Side-chain swaps in a minibinder against SsrA-binding protein

The target is the bacterial SsrA-binding protein.

Target sequence: MKVLNKNVRREFEILDTYEAGITLTGPEVKAIRTRGIKLDGSFVKIVGNEIHLINANIPIYEYADLENYDSKRTRKLLLHKKEILKLQSKLSQKPNLTIVPVSCYNKGSLIKLGIALGRGKKLWERKKVEKDTSEKRRMQKEVKEYLKK

Starting binder sequence: DLEELFEEYEEDYDPDLVADLIQGFAEWAPETAKDEAREARRAAAVLKEILKKGKDLDEDERDALNMYIEYFEEYAAEAEEEAEEEEEEENQ

Nothing here was tested at the bench, so every structure and every change in binding is a model's prediction.

1. Binding is evaluated for E74D, which is predicted to hurt it. The swap shortens an acidic side chain in the binder's fourth helix. Neither the starting design nor the variant settles into a reliable position on the target, so there are no contacts to explain the loss. The starting design remains the running best.

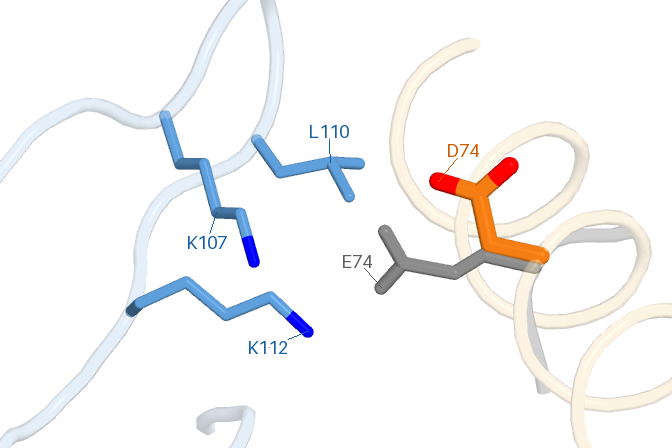
The E74D swap near target K107, L110 and K112, with the old side chain in gray, the new one in orange and target residues in blue. Only one of the repeated predictions is pictured each time, with dashes for its possible hydrogen bonds; the discussion ignores those that don't recur across predictions.

2. With A26S+A64L+Y75L, the modelled association with the target seems to deteriorate. The binder gains a hydroxyl in helix 2, while in helix 4 an alanine grows to leucine and an aromatic ring is removed. The placement is still uncertain, and we cannot tell which swap is responsible. None is kept.

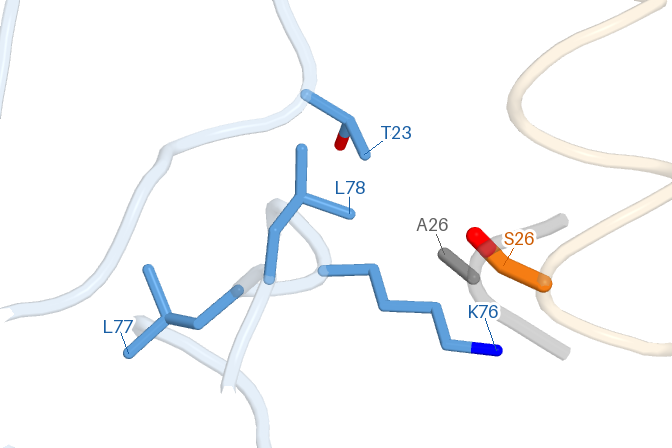
The A26S swap with target T23, K76, L77 and L78.

3. The variant M67F+E70Q+E78D has lower predicted affinity than the running best. All three swaps lie in helix 4, where they add a ring, neutralize one acid and shorten another. Again there is no dependable pose to interpret, and the starting design stays.

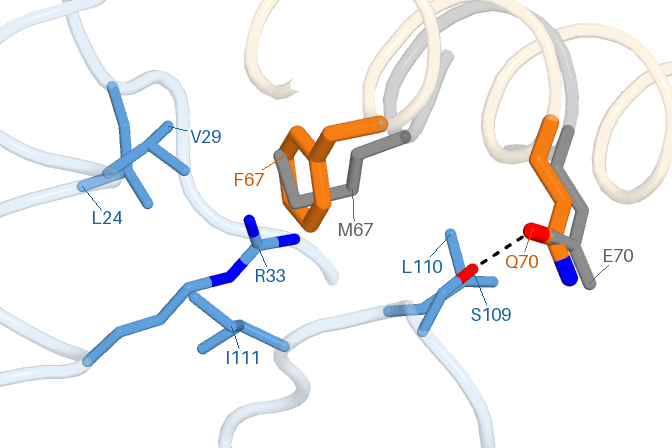
The M67F and E70Q swaps with target L24, V29, R33, S109, L110 and I111.

4. For the A19L variant, the interface is predicted to bind far better. The alanine design had no trustworthy pose, whereas now the binder docks, with L19 in helix 2 lying against target T23 and L24. Leucine reaches further than alanine and offers more nonpolar surface, which plausibly helps seat the helix at the end of this target strand. The swap is made alone, so it gets the credit, and it becomes the running best.

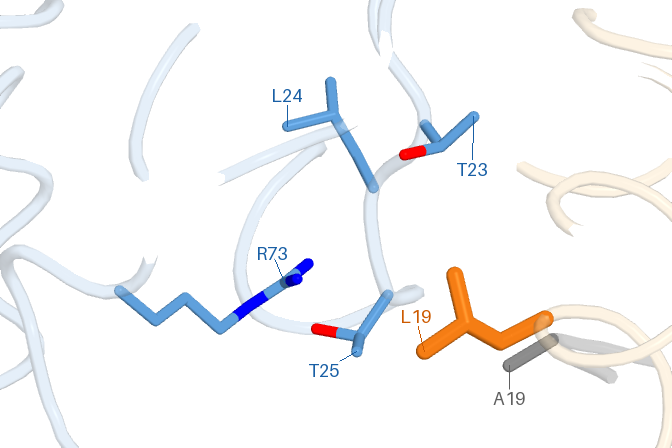
The A19L swap with target T23, L24, T25 and R73.

5. Binding is evaluated for A64Q+E73K+E78R, which is predicted to help it. Binder A64 only grazed target G26 and V29, but Q64 hydrogen-bonds to the backbone of target L24 and rests against T25 and G26. Binder E78 had a hydrogen bond to target H80; R78 instead packs against H80 and E83 and forms a salt bridge with E83. Position 73 makes no lasting contact with either side chain. Elsewhere, the backbone of binder Y75 gains a hydrogen bond to target H80, while binder E36 loses its bond to that histidine and binder E82 comes off target K82. An amide reaching exposed backbone and a base meeting an acid are both likely contributors, though this round cannot separate them. All three swaps are carried forward.

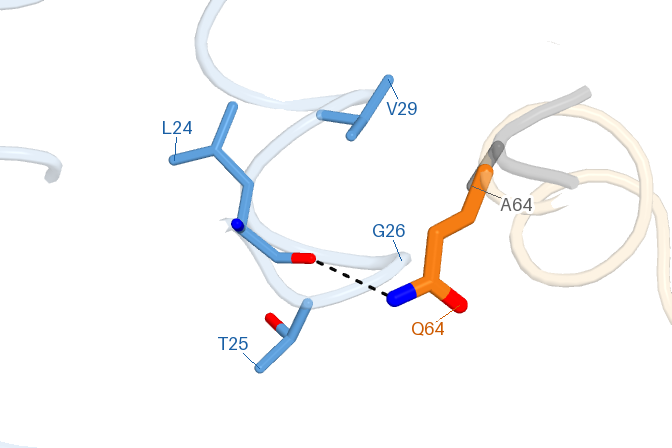
The A64Q swap with target L24, T25, G26 and V29.

6. With W28Y+A29D+Y75H, the computed association seems to improve. In the loop after helix 2, binder W28 only brushed target K81, whereas Y28 hydrogen-bonds through its backbone to target N49. Binder D29 keeps the alanine's contact with N49 and adds a salt bridge to target K81. Helix 4 gives something up: Y75 packed against target L79 and H80 and was hydrogen-bonded to both, while H75 only packs against H80. Binder Y71 also loses its packing on target G21, L110 and K112. Better anchoring of the loop may outweigh those losses, but no swap is isolated. The three join the running best.

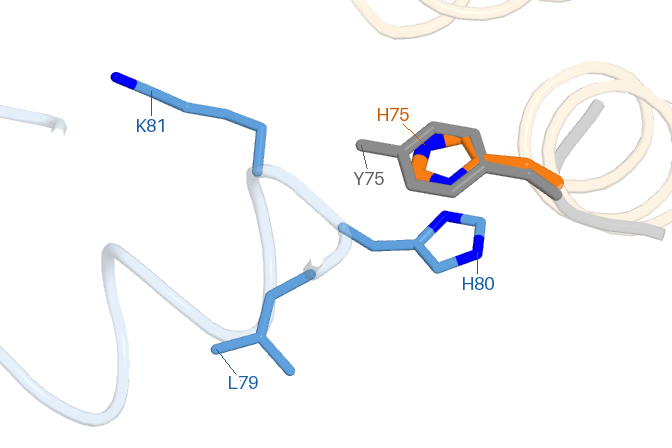
The Y75H swap with target L79, H80 and K81.

7. The variant Q23E about matches the running best in predicted affinity. Binder Q23, in helix 2, leans on target T23. The glutamate keeps that contact, adds packing against target K76 and forms a salt bridge with target R73. An acid looks well suited to these basic neighbors, but an exposed ion pair may barely repay the cost of shedding water. The running best keeps Q23.

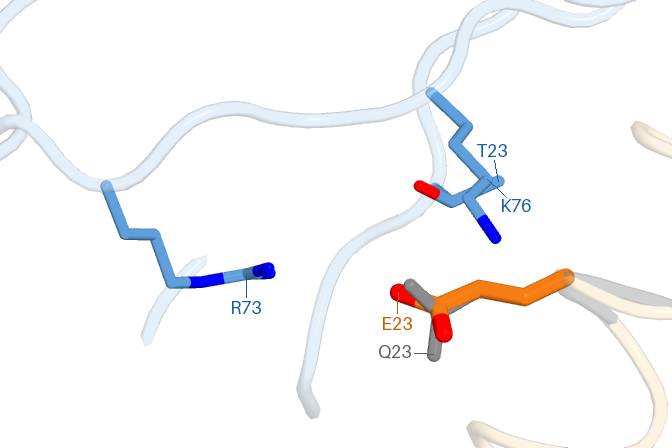
The Q23E swap with target T23, R73 and K76.

8. For the E27G variant, the interface is predicted to bind far worse. Binder E27, in helix 2, packs against target E50 and K76 and forms a salt bridge with K76, despite sitting close to the like charge of E50. Glycine makes only glancing contact with target N49 and E50. Binder Q23 and A26 now touch target K76 and binder D29 packs against target K81, but the bond from binder Y28 to target N49 is gone. The salt bridge and packing seem worth more than relief from the repulsion, and glycine may also loosen the helix. E27 stays.

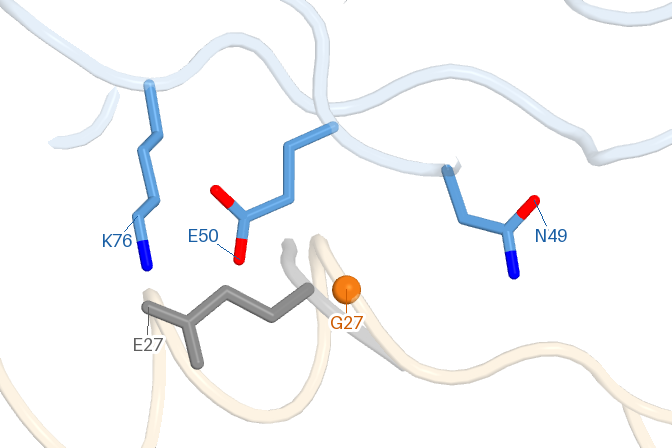
The E27G swap with target N49, E50 and K76.

9. Binding is evaluated for E82Y, which is predicted to hurt it badly. Binder E82, late in helix 4, lies against target K82, whereas the tyrosine finds no steady partner. The distant bond from binder Y28 to target N49 also disappears, which suggests that the effect spreads beyond one site. An acid may suit the neighborhood of this lysine better than a neutral ring, although no salt bridge is seen there. The swap is dropped.

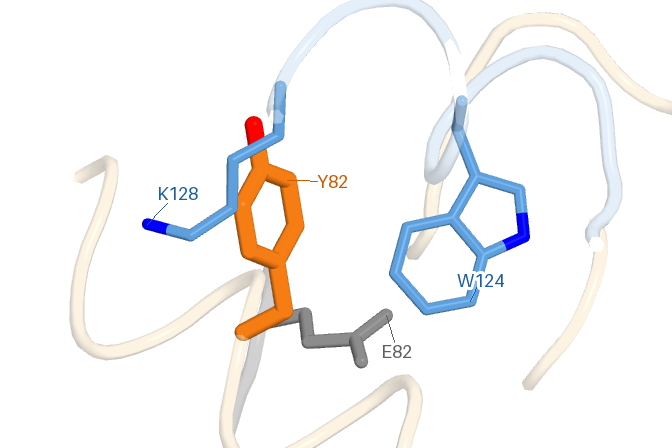
The E82Y swap with target W124 and K128, the old binder laid onto the new pose.

10. With Y68N+Y71H+E82Y, the modelled association seems to deteriorate sharply. In the running best, binder Y68 hydrogen-bonds to the backbone of target I22 and L24, while binder Y71 bonds to the backbone of target L78 and packs against that residue. The variant has no reliable pose. Asparagine and histidine are probably too short to reach the same backbone groups, but E82Y is already very damaging alone, so the cost of replacing the tyrosines is unknown. Nothing is kept.

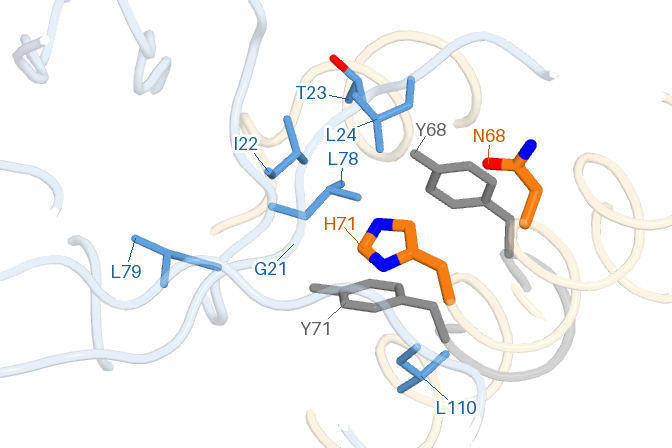
The Y68N and Y71H swaps with target G21, I22, T23, L24, L78, L79 and L110, the variant laid onto the earlier design's pose.

11. The variant Q23E+L57V+E82Y falls far below the running best in predicted affinity. Binder E23 now only skims target K76, in place of the glutamine's contact with T23. Loop position 57 has no stable target contact as either leucine or valine. Binder Y82 does pack against target H80 and K82 this time, yet the bond from binder Y28 to target N49 is lost again. Since Q23E alone is neutral, E82Y is the natural suspect, with L57V untested by itself. The running best is unchanged.

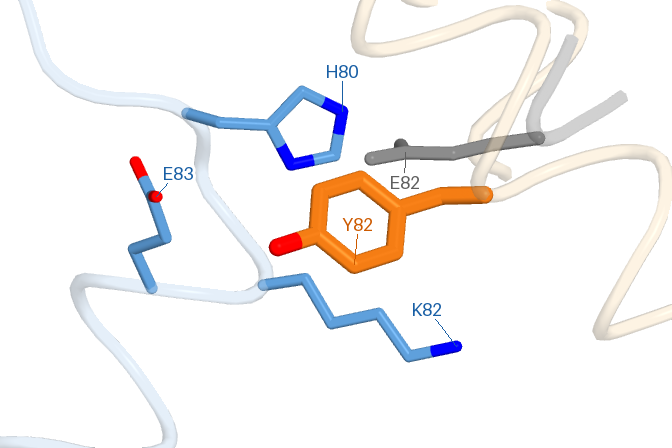
The E82Y swap with target H80, K82 and E83.

12. For the E36D variant, the interface is predicted to bind far worse. Binder E36 reaches from helix 3 to pack against target H80 and hydrogen-bond to the backbone of K81. Aspartate has the same charge and one methylene fewer, and with it the binder no longer docks convincingly. Reach is probably what matters, since a backbone group cannot move far to meet a shorter partner, though aspartate is also a poorer helix former. E36 stays.

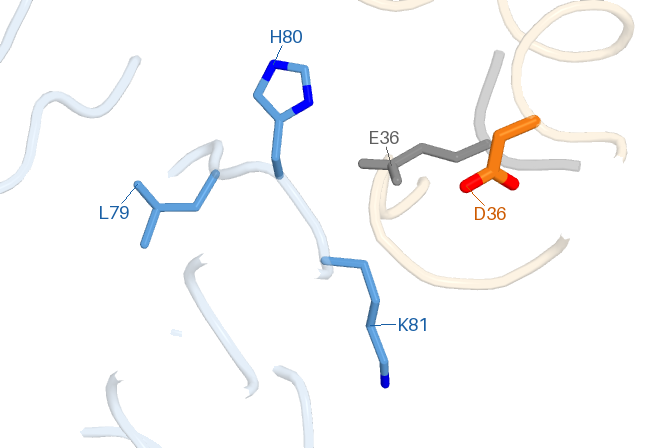
The E36D swap with target L79, H80 and K81, the variant laid onto the earlier design's pose.

13. Binding is evaluated for A26L+D29A+E36D, which is predicted to hurt it greatly. The swaps enlarge binder A26, which sits against target L78, remove the acid paired with target K81, and shorten E36 again. No dependable pose remains. E36D does this much by itself, so we learn little about the other two, and all are discarded.

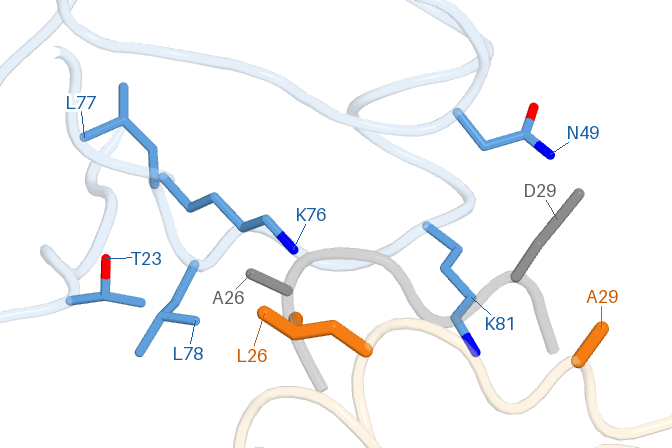
The A26L and D29A swaps with target T23, N49, K76, L77, L78 and K81.

14. With M67F, the computed association seems to deteriorate markedly. Binder M67, in helix 4, nestles against a nonpolar patch made of target V29, L110 and I111. With phenylalanine, the model can no longer place the binder with confidence. Both residues are hydrophobic, so shape is the likelier problem: a flexible, unbranched chain can follow a surface that a rigid ring cannot. M67 is retained.

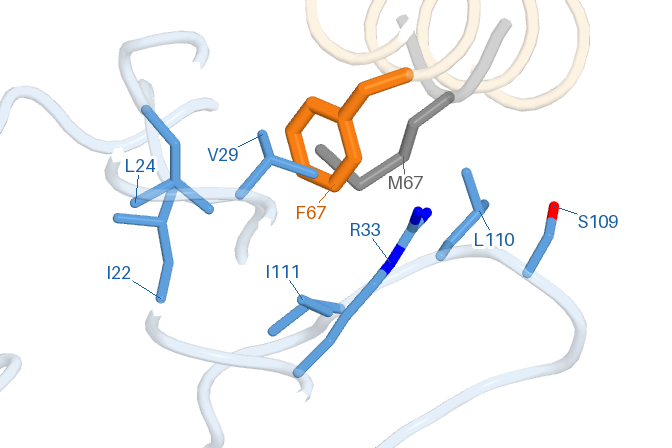
The M67F swap with target I22, L24, V29, R33, S109, L110 and I111.

15. The variant R78L has much lower predicted affinity than the running best. Binder R78 lies along target H80 and E83 and pairs with the E83 carboxylate. Leucine has neither the length nor the charge for that, and the pose becomes uncertain. This supports the idea that the arginine contributed in round 5, and R78 stays.

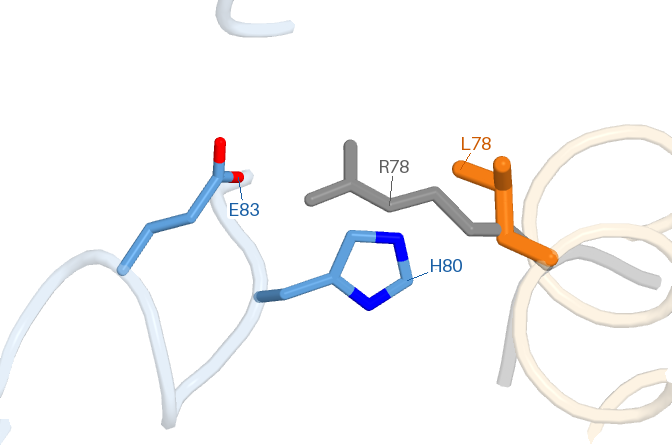
The R78L swap with target H80 and E83.

16. For the F25H+Y28E+Q64N variant, the interface is predicted to bind far worse. In the running best, binder F25 hardly meets target L78, Y28 bonds through its backbone to target N49, and Q64 bonds to the backbone of target L24. The variant has no convincing pose. Asparagine may fall short of L24, and replacing two aromatics may disturb the binder's own packing, but these possibilities cannot be told apart. None of the swaps is kept.

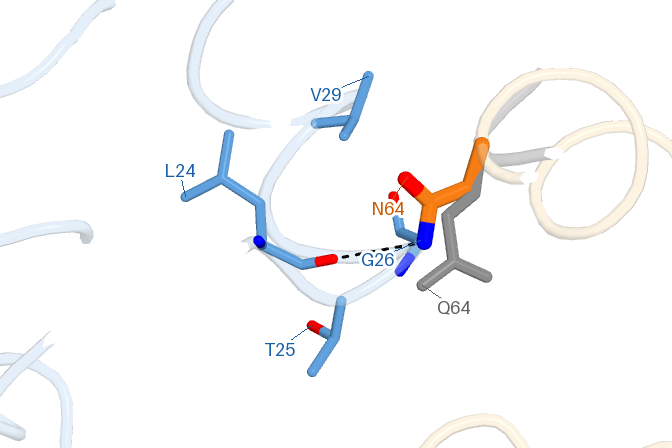
The Q64N swap with target L24, T25, G26 and V29.

17. Binding is evaluated for A26I+M67W+E82Y, which is predicted to hurt it severely. Yet each new side chain touches more of the target. Binder I26 adds target E50 and K76 to the alanine's contact with L78, and W67 adds target L24 to the methionine's patch. Binder Y82 packs against target H80, K82 and E83, with a hydrogen bond to E83. Helix 2 rearranges: binder Q23 now hydrogen-bonds to target E50 and K76, binder I22 and Q23 leave target T23, and binder E27 stops packing against target E50. The added contacts do not explain the result. The bulk may displace the binder from a better fit, and E82Y alone could account for a large loss. The running best stands.

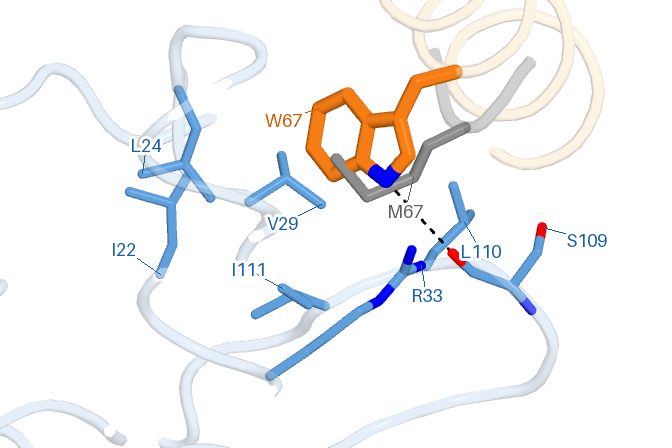
The M67W swap with target I22, L24, V29, R33, S109, L110 and I111.

18. With M67W, the modelled association seems to deteriorate steeply. The methionine's fit against target V29, L110 and I111 gives way to a binder with no reliable placement. Tryptophan thus behaves like phenylalanine, which strengthens the inference that this patch accommodates rings poorly, even though one can be modelled there in round 17. M67 stays.

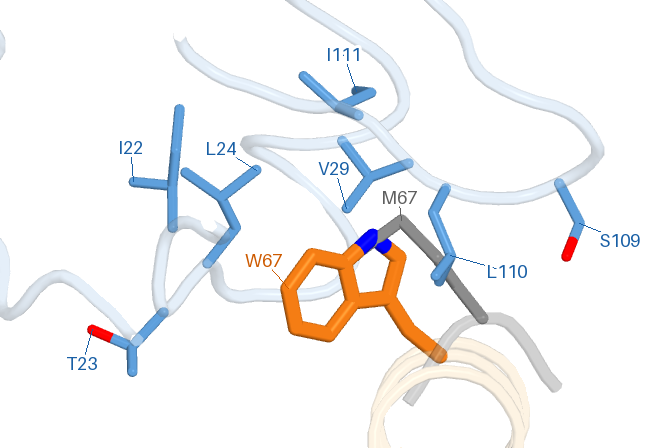
The M67W swap with target I22, T23, L24, V29, S109, L110 and I111.

The best design overall is the one from round 6, carrying A19L+W28Y+A29D+A64Q+E73K+Y75H+E78R. It is predicted to bind far better than the start, and its interface is modelled with confidence.

Final binder sequence: DLEELFEEYEEDYDPDLVLDLIQGFAEYDPETAKDEAREARRAAAVLKEILKKGKDLDEDERDQLNMYIEYFKEHAARAEEEAEEEEEEENQ

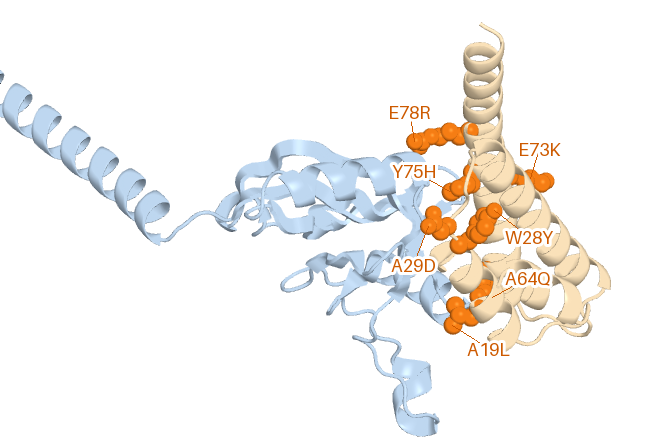
The whole final complex, with the target in pale blue, the binder in pale orange and the side chains that differ from the start as orange spheres.

The predictions favor a binder whose fourth helix combines a snug nonpolar contact with polar side chains long enough to reach the target's backbone. Binder position 67 prefers methionine to an aromatic ring against target V29, L110 and I111. Binder Q64, Y68 and Y71 bond to the backbone at target I22, L24 and L78, although their replacements are tested only in combination. Leucine at binder position 19 is favored over alanine because it first gives a dependable pose, even though it is not among the contacts of the final interface.

Around target H80 to E83, the predictions favor long, charged side chains on the binder: glutamate at 36 for the K81 backbone, arginine at 78 for E83, and glutamate at 82 beside K82. Binder E27 should keep its pairing with target K76. The salt bridges from binder D29 to target K81 and from binder D63 to target R33 fit the same charge pattern, but neither is tested alone. Binder position 23 accepts glutamine or glutamate.

What the predictions disfavor is shortening binder E36, stripping the side chain from E27, exchanging R78 for leucine, and putting rings at 67 or 82. On this target, an extra contact is no guarantee of better predicted binding.